Biochemist: Which surface of the target, a fungal CoA-binding domain-containing protein, does this 69-residue minibinder cover?

Target: MATKTGEAAARAFFAIPAFAVVGASNDPSKYGNKIFAWYLSESLPVTPINPTAATITALSADHPAVKSLSALPSPKTTAVSIITPPKITQKVLEEAKGLGVPAVWLQPGTFDGDVMAYARENFGVAVGGEGGGGSEGWCVLVDGEAALAGRGKL

Starting binder: SLLAAAYFAARKIMYSLYQQFDVKQEELEEAKEAGEDDEEIEEIEGELEILEILMAEGEPIYEALAALQ

Here is the predicted structure of the unmutated complex.
Amino acid sequence: MATKTGEAAARAFFAIPAFAVVGASNDPSKYGNKIFAWYLSESLPVTPINPTAATITALSADHPAVKSLSALPSPKTTAVSIITPPKITQKVLEEAKGLGVPAVWLQPGTFDGDVMAYARENFGVAVGGEGGGGSEGWCVLVDGEAALAGRGKL
Amino acid sequence: SLLAAAYFAARKIMYSLYQQFDVKQEELEEAKEAGEDDEEIEEIEGELEILEILMAEGEPIYEALAALQ
């Protein structure tokens, strides 16, 4: 069965009821902070994942973080946004597959060809890379509002 | 309009480059902390230099299109 990609995958990603951000950061200049803040600004239920920080500060508030995907209460109903270097992304995808995570979104810079192939082979919904709404990749800061609206809100 | 389509295309490209740069910087920091060899460090640094060039070339175009919106 072919994995959903592009616009269809982006819409399917936001149909999942809960979200997580792997690579969430306390540094507001980093995209790990900006991506997490975007989920908060859209009032989406989101858990920041960071292996060392107990809280992530975003939108002028502290939010509890968890160390890994295995600490999520319901991984099988959580869509995962990833903003990590490719070697880390590969490990995150392997963990996510083992937990039954239904959907992943790979931000620009988080994958090479092997990582993206793994995502497409192992997840029914994998957002990122070629064939997206932009030739350079898929980003929730650019594409997220339209994808979220497309899940049935408009 | 054609100008709006060009703006959104440029915006997607620039946000992609910014995030690639951000993630590659983290990759460099991790490689240095792990004590990776000089060859690996130099490869990552070369990739960062390419991204800096692409960002410098793309930003004036993106800013000009943004000003027309």
């Amino acid at each position: 069965m072919a994995t959903k990609t592009g616009e269809a995958a982006a819409r399917a990603f936001f149909a999942i009821p809960a979200f997580a951000v792997v690579g969430a950061s306390n540094d507001p200049s980093k995209y790990g902070n900006k991506i997490f803040a975007w989920y908060l600004s859209e009032s989406l239920p989101v858990t920041p994942i960071n292996p060392t920080a107990a809280t992530i500060t975003a939108l002028s508030a502290d939010h509890p973080a968890v160390k890994s995907l295995s600490a999520l209460p319901s991984p099988k109903t959580t869509a995962v946004s990833i903003i990590t270097p490719p070697k880390i992304t590969q490990k995150v995808l392997e963990e996510a597959k083992g937990l039954g995570v239904p959907a992943v979104w790979l931000q620009p810079g988080t994958f090479d060809g092997d990582v993206m192939a793994y995502a497409r082979e192992n997840f029914g919904v994998a957002v990122g890379g070629e064939g997206g709404g932009g030739s350079e990749g898929w980003c929730v800061l650019v594409d997220g509002e339209a994808a979220l609206a497309g899940r049935g809100k408009l | 309009s054609l100008l709006a389509a060009a703006y959104f295309a440029a915006r997607k490209i620039m946000y992609s480059l910014y995030q690639q740069f951000d993630v590659k910087q983290e990759e460099l920091e991790e490689a240095k902390e792990a004590g990776e060899d000089d060859e690996e460090i130099e490869e990552i640094e070369g990739e960062l230099e390419i991204l800096e060039i692409l960002m410098a070339e793309g930003e004036p175009i993106y800013e000009a299109l943004a000003a027309l919106q």

Structural biologist: The binder's first helix lies across a largely nonpolar patch formed by target Tyr31, Ile83, Pro85, Pro108, Leu141 and Val142. Around it are the target's charged Lys30, Lys87, Glu136 and Asp143. The structures and the effect of every edit are computed predictions, not measurements.

Biochemist: The first step changes binder Ile13, which grazes target Glu136 from the first helix, to Tyr. Is that predicted to bind more strongly than the parent sequence, our best so far?

Structural biologist: No, about equally, so Ile13 stays. The tyrosine finds no steady contact, suggesting that a ring has little to rest against here.

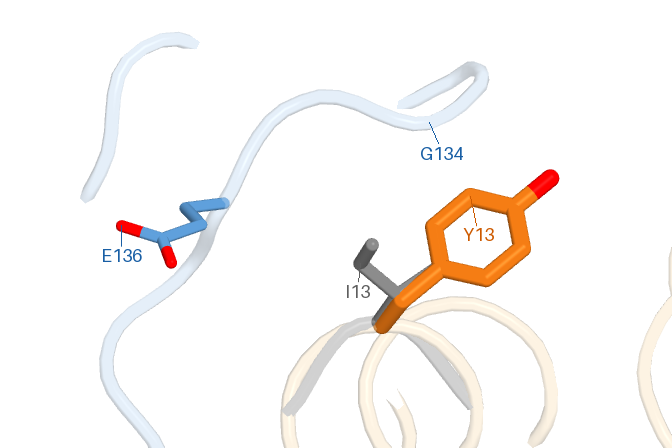
Binder Ile13 to Tyr near target Gly134 and Glu136, with the old side chain gray, the new one orange and target residues blue. Throughout, dashed lines are the polar contacts of just the one model drawn; some don't hold up in repeat predictions, and the text doesn't count them.

Biochemist: Binder Gln19 lies against target Tyr31 and Pro108 and hydrogen-bonds to Gln107. Does Gln19 to Ile give the target a stronger predicted partner?

Structural biologist: Yes, a stronger one, and it becomes the parent sequence. Ile19 gives up the hydrogen bond, keeps target Tyr31 and Pro108, and adds Cys139. A branched hydrocarbon probably suits these nonpolar surroundings better than an amide. Elsewhere, binder Tyr15 reaches target Tyr31, and binder Arg11 and Gln25 gain hydrogen bonds, although binder Asp22 loses its salt bridge to target Lys30.

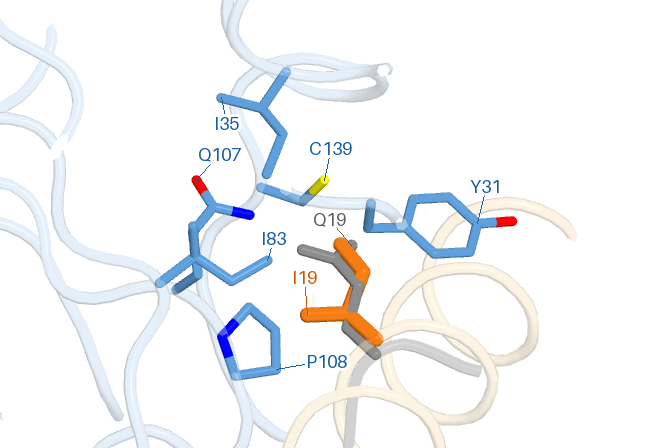
Binder Gln19 to Ile among target Tyr31, Gln107, Pro108 and Cys139.

Biochemist: Next come Lys12 to Ile, Ser16 to Phe and Ile19 to Gly. Binder Lys12 touches target Val142 and pairs with Asp143, while binder Ser16 touches target Pro108 and hydrogen-bonds to the Glu136 backbone. What happens to the modelled bound state?

Structural biologist: It is greatly destabilised, and the edits are dropped. The binder cannot be placed reliably, so its new contacts are unknown. Losing a salt bridge, a hydrogen bond and the Ile19 packing together could explain it, but no single edit can be blamed.

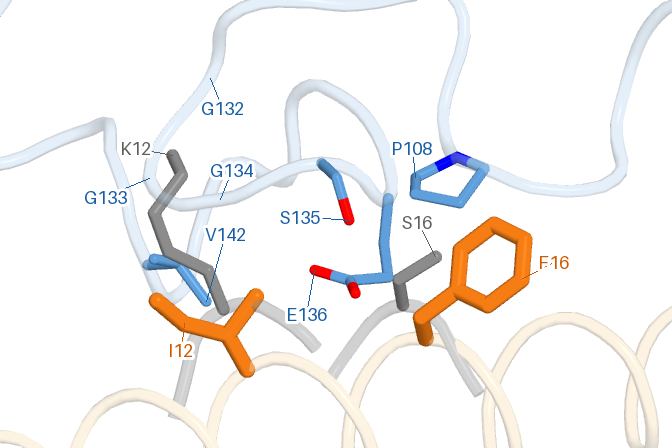
Binder Lys12 to Ile and Ser16 to Phe near target Pro108, Glu136 and Val142.

Biochemist: Binder Tyr15 rests on target Tyr31, Leu141 and Val142, binder Val23 on target Ile83, Pro85 and Gly109, and binder Glu27 on that same proline. Should Tyr15 to Trp, Val23 to Leu and Glu27 to Leu be expected to worsen binding?

Structural biologist: Yes, predicted binding is far worse, so the parent sequence stands. No dependable arrangement emerges. The larger side chains at 15 and 23 may not fit, though that is conjecture.

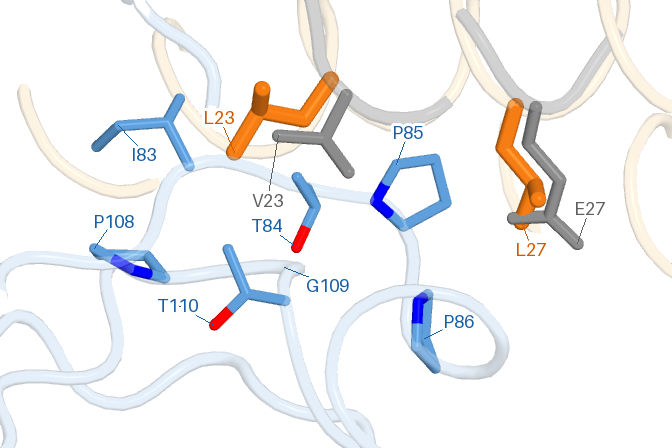
Binder Val23 to Leu and Glu27 to Leu near target Ile83, Pro85 and Gly109.

Biochemist: In the parent sequence, Ile13 just brushes target Ser135. Does Ile13 to Arg reduce predicted affinity?

Structural biologist: No, it leaves it about as is, and the edit is not kept. Arg13 forms a salt bridge with target Glu136, but competition from water may make that pairing worth little.

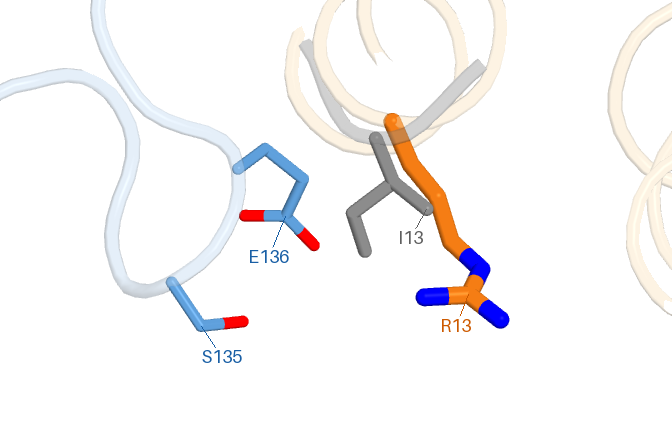
Binder Ile13 to Arg beside target Ser135 and Glu136.

Biochemist: Now Tyr18 to Phe, Gln20 to Leu and Glu29 to Ser. On the binder, Tyr18 contacts target Tyr31, Gln20 contacts target Pro108, and Glu29 has no steady partner. Is this a stronger predicted binder?

Structural biologist: No, a much weaker one, and it is set aside. Phe18 still meets target Tyr31, but Leu20 only skims target Pro108 and Gly109, and binder Ser16 loses its hydrogen bond. These modest shifts do not fully explain so large a drop.

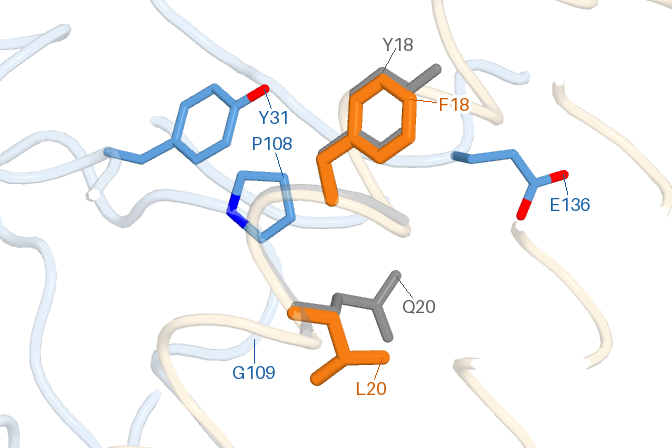
Binder Gln20 to Leu and Tyr18 to Phe with target Tyr31, Pro108 and Gly109.

Biochemist: Binder Asp22 sits against target Lys30 and Tyr31, hydrogen-bonding to the latter's backbone. Does Asp22 to Glu, with Tyr15 to Arg and Val23 to Ile on the nonpolar patch, make a stronger predicted partner?

Structural biologist: No, a weaker one, so none is retained. Glu22 preserves the aspartate's contacts and Ile23 adds target Thr84, but Arg15 loses target Leu141. Hydrogen bonds from binder Arg11, Ser16 and Gln25 also disappear. Replacing a ring with a charge on nonpolar surface is one plausible cost.

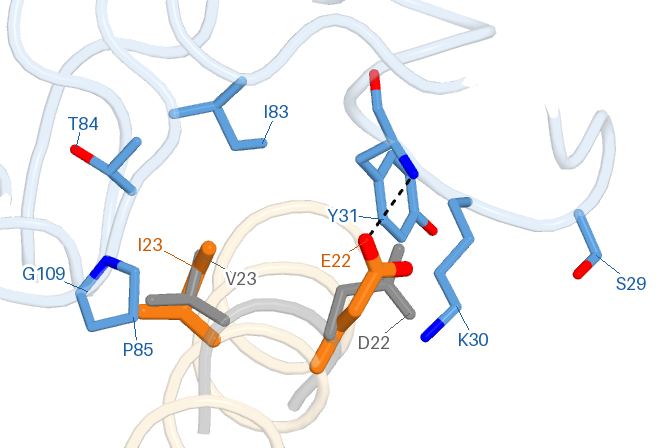
Binder Val23 to Ile and Asp22 to Glu with target Lys30, Tyr31, Thr84 and Pro85.

Biochemist: Another step combines Ser16 to His, Asp22 to Glu and Glu26 to Lys. The first two binder positions bond to the target backbone, and Glu26 leans on target Pro85. How does the modelled bound state respond?

Structural biologist: It is destabilised, and the parent sequence stays. Glu22 and Lys26 keep their predecessors' contacts. His16 touches target Pro108 and Gly137 but lacks the bond to the Glu136 backbone. Serine's small hydroxyl may fit better, although this step does not isolate it.

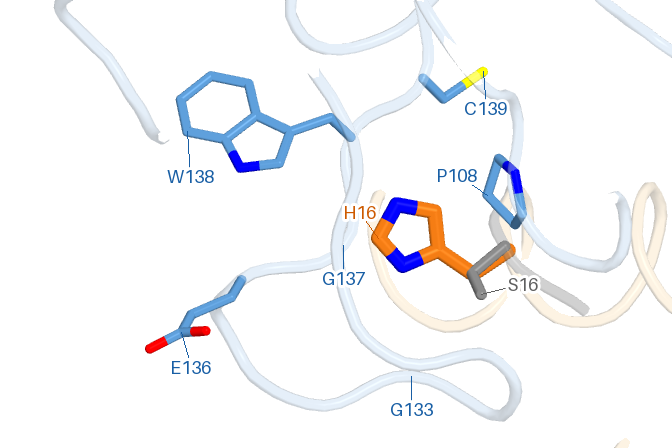
Binder Ser16 to His near target Pro108, Glu136 and Gly137.

Biochemist: Asp22 to Gly alone removes the binder side chain beside target Lys30 and Tyr31. Should we expect worse binding?

Structural biologist: Yes, it is predicted to be worse, so Asp22 remains. Gly22 makes no lasting contact, binder Tyr15 loses target Tyr31, and binder Gln25 loses its bond to target Lys30. The missing anchor probably matters, and glycine may also loosen the helix.

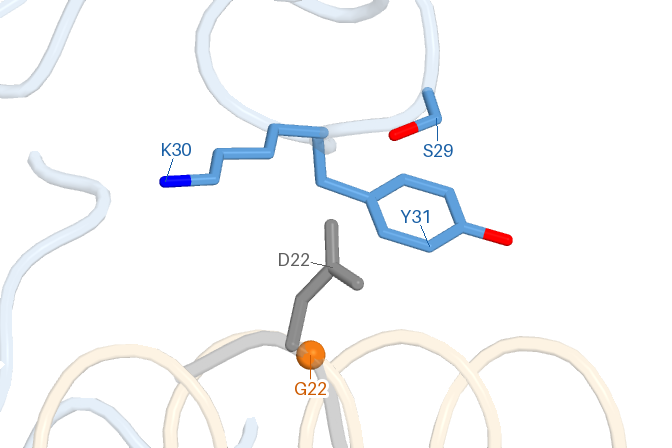
Binder Asp22 to Gly beside target Ser29, Lys30 and Tyr31.

Biochemist: Binder Glu27 rests on target Pro85, while binder Glu30 scarcely reaches target Pro85 and Ile88. Do Glu27 to Val and Glu30 to Ile lower predicted affinity?

Structural biologist: No, it is essentially unchanged, and neither is adopted. Val27 keeps the proline contact and Ile30 remains marginal, perhaps too short to add packing. Binder Asp22 regains its salt bridge, but binder Ser16 and Gln25 lose hydrogen bonds.

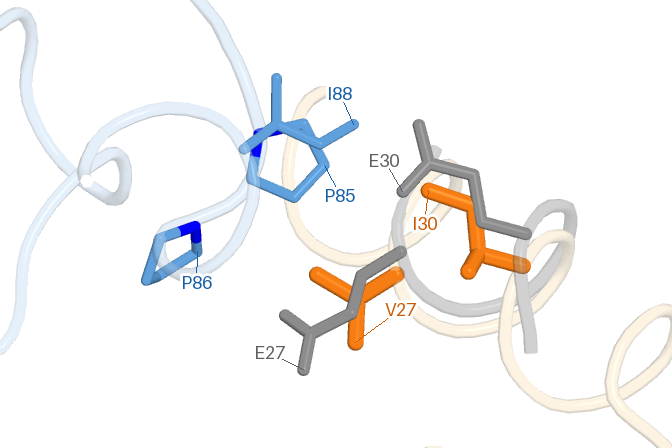
Binder Glu27 to Val and Glu30 to Ile near target Pro85, Pro86 and Ile88.

Biochemist: Take binder Tyr18 to Trp, against target Tyr31, together with Glu30 to Met at that marginal position. Is this variant predicted to be stronger?

Structural biologist: Yes, stronger, and both edits enter the parent sequence. Trp18 keeps target Tyr31, while Met30 settles onto target Pro85 and Ile88. Either the broader ring or the long, flexible nonpolar chain could be helping.

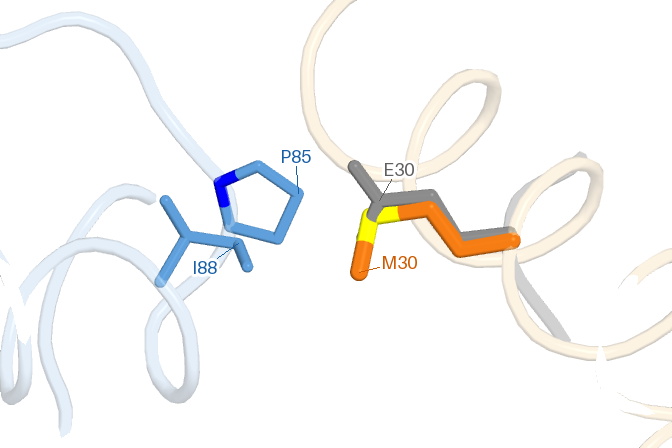
Binder Glu30 to Met beside target Pro85 and Ile88.

Biochemist: With binder Met30 now on target Pro85 and Ile88, does Met30 to Gln offer a stronger predicted partner?

Structural biologist: No, an equivalent one, so Met30 stays. Gln30 only grazes those residues. That suggests the methionine packing is dispensable and points indirectly to Trp18 in the previous gain, though removing the charge of binder Glu30 could also matter.

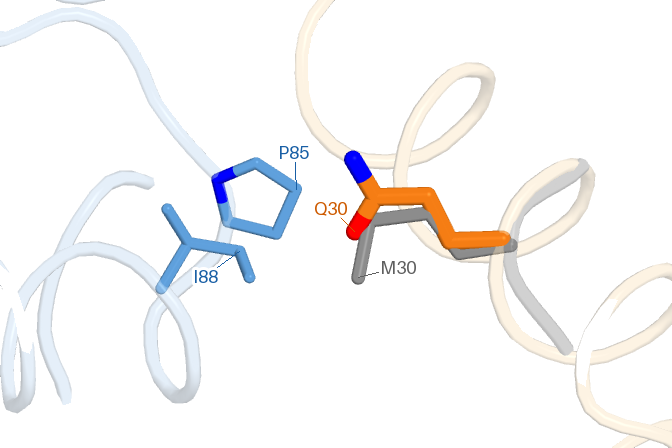
Binder Met30 to Gln beside target Pro85 and Ile88.

Biochemist: Next are Ile13 to Arg, Asp22 to Glu and, in the second helix, Glu39 to Lys. Binder Asp22 holds target Lys30 and Tyr31, while the other two have no steady contact. What is the effect on the modelled bound state?

Structural biologist: It is stabilised, and all three are carried forward. Arg13 lies against target Glu136 in a salt bridge, and binder Lys12 and Ser16 also close onto that glutamate. Glu22 keeps the same partners, and Lys39 has none. Better enclosure of target Glu136 may help, but Arg13 alone makes no difference in an earlier parent sequence, so the gain belongs to the combination.

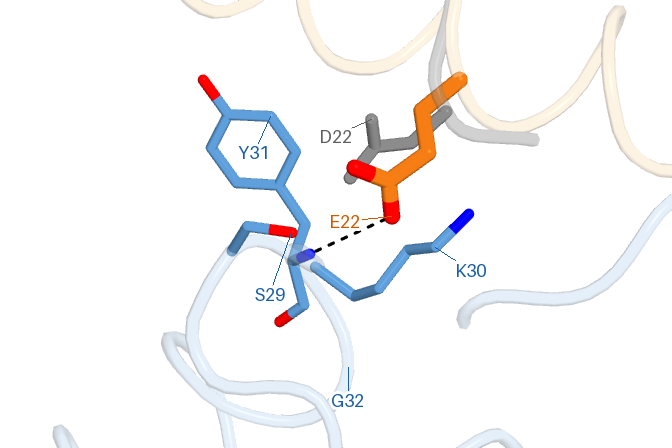
Binder Asp22 to Glu near target Lys30, Tyr31 and Gly32.

Biochemist: Binder Glu27 now only brushes target Pro85 and Pro86. Is Glu27 to Lys expected to bind worse?

Structural biologist: No, the prediction is about the same, and Glu27 is retained. Lys27 is just as peripheral, which probably explains why either charge is tolerated.

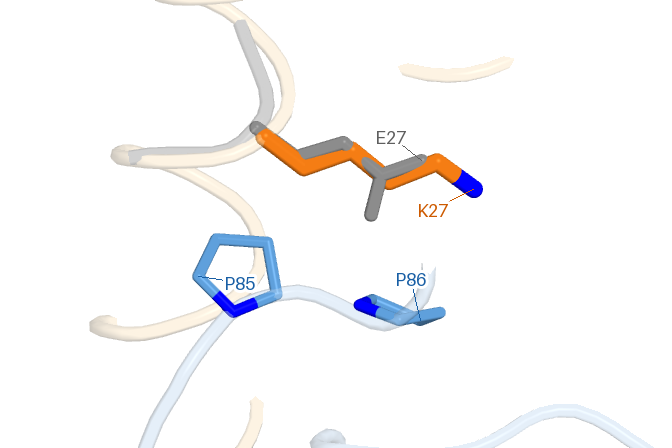
Binder Glu27 to Lys beside target Pro85 and Pro86.

Biochemist: Binder Glu22 contacts target Lys30 and Tyr31 and bonds to the Tyr31 backbone. Does Glu22 to Leu reduce predicted affinity?

Structural biologist: Yes, sharply, and the edit is rejected. There is no trustworthy placement from which to read contacts. Leucine's side chain cannot accept a hydrogen bond, so this result and the glycine one both suggest that the site needs an acceptor such as a carboxylate.

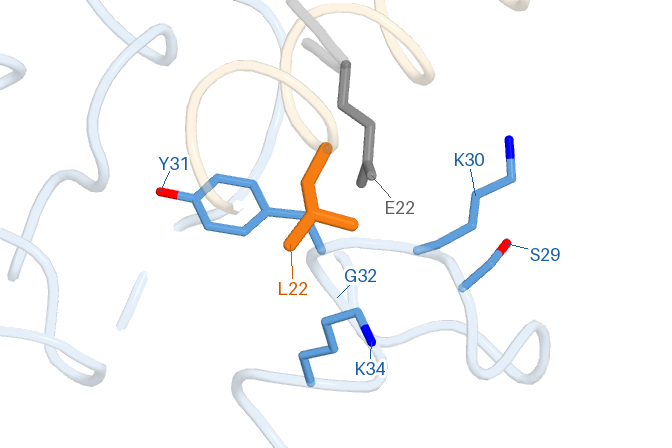
Binder Glu22 to Leu near target Lys30, Tyr31 and Lys34.

Biochemist: Glu36, in a binder loop, lightly touches target Lys87. Is Glu36 to Lys a stronger predicted binder?

Structural biologist: No, it is equivalent, and the parent sequence stands. Lys36 brings a like charge near target Lys87, and binder Glu40 loses its salt bridge to that lysine. Charge pairing there appears to contribute little.

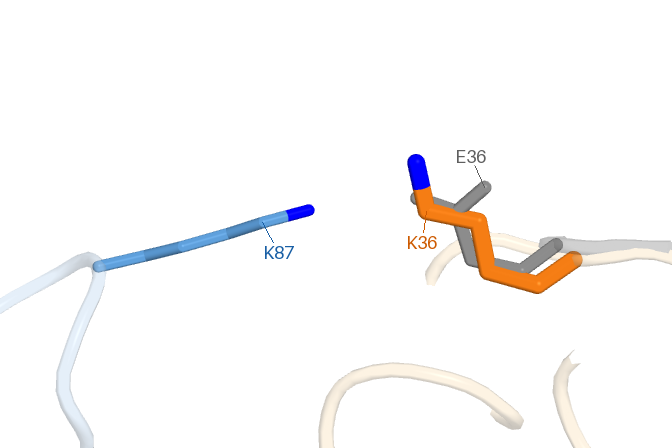
Binder Glu36 to Lys beside target Lys87.

Biochemist: Which design comes out best overall?

Structural biologist: The one carrying Ile13 to Arg, Tyr18 to Trp, Gln19 to Ile, Asp22 to Glu, Glu30 to Met and Glu39 to Lys. It is predicted to bind far better than the start, with a confidently modelled interface.

Final binder: SLLAAAYFAARKRMYSLWIQFEVKQEELEMAKEAGEDDKEIEEIEGELEILEILMAEGEPIYEALAALQ

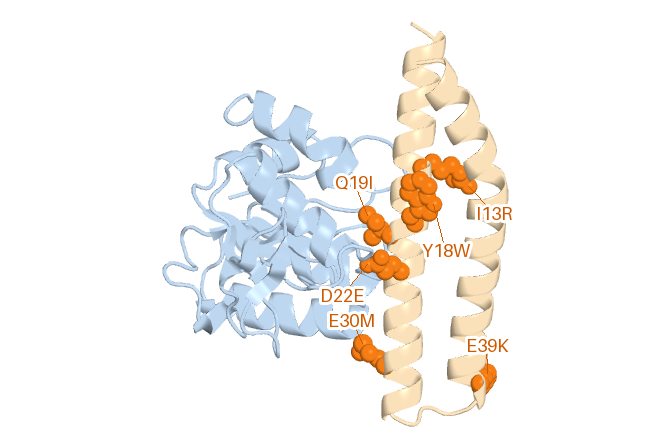
The final complex, with the target pale blue, the binder pale orange and side chains that differ from the start as orange spheres.

Biochemist: So what does this target want from a binder?

Structural biologist: The predictions favor a helix with a nonpolar centre and polar anchors. The clearest evidence is for isoleucine at binder position 19, against target Tyr31, Pro108 and Cys139, and Asp or Glu at binder position 22, bonding to the target Tyr31 backbone.

Less certainly, because the edits come in groups, they favor aromatic rings at binder positions 15 and 18 around target Tyr31, a small hydrogen-bonding serine at 16 and a compact valine at 23. Binder Lys12 and Arg13 complement target Asp143 and Glu136, while binder positions 27, 30 and 36 tolerate some variety.

They argue against glycine or leucine at 22, and for caution when replacing several central contact residues at once. An extra salt bridge at the rim is not, by itself, enough to improve predicted binding.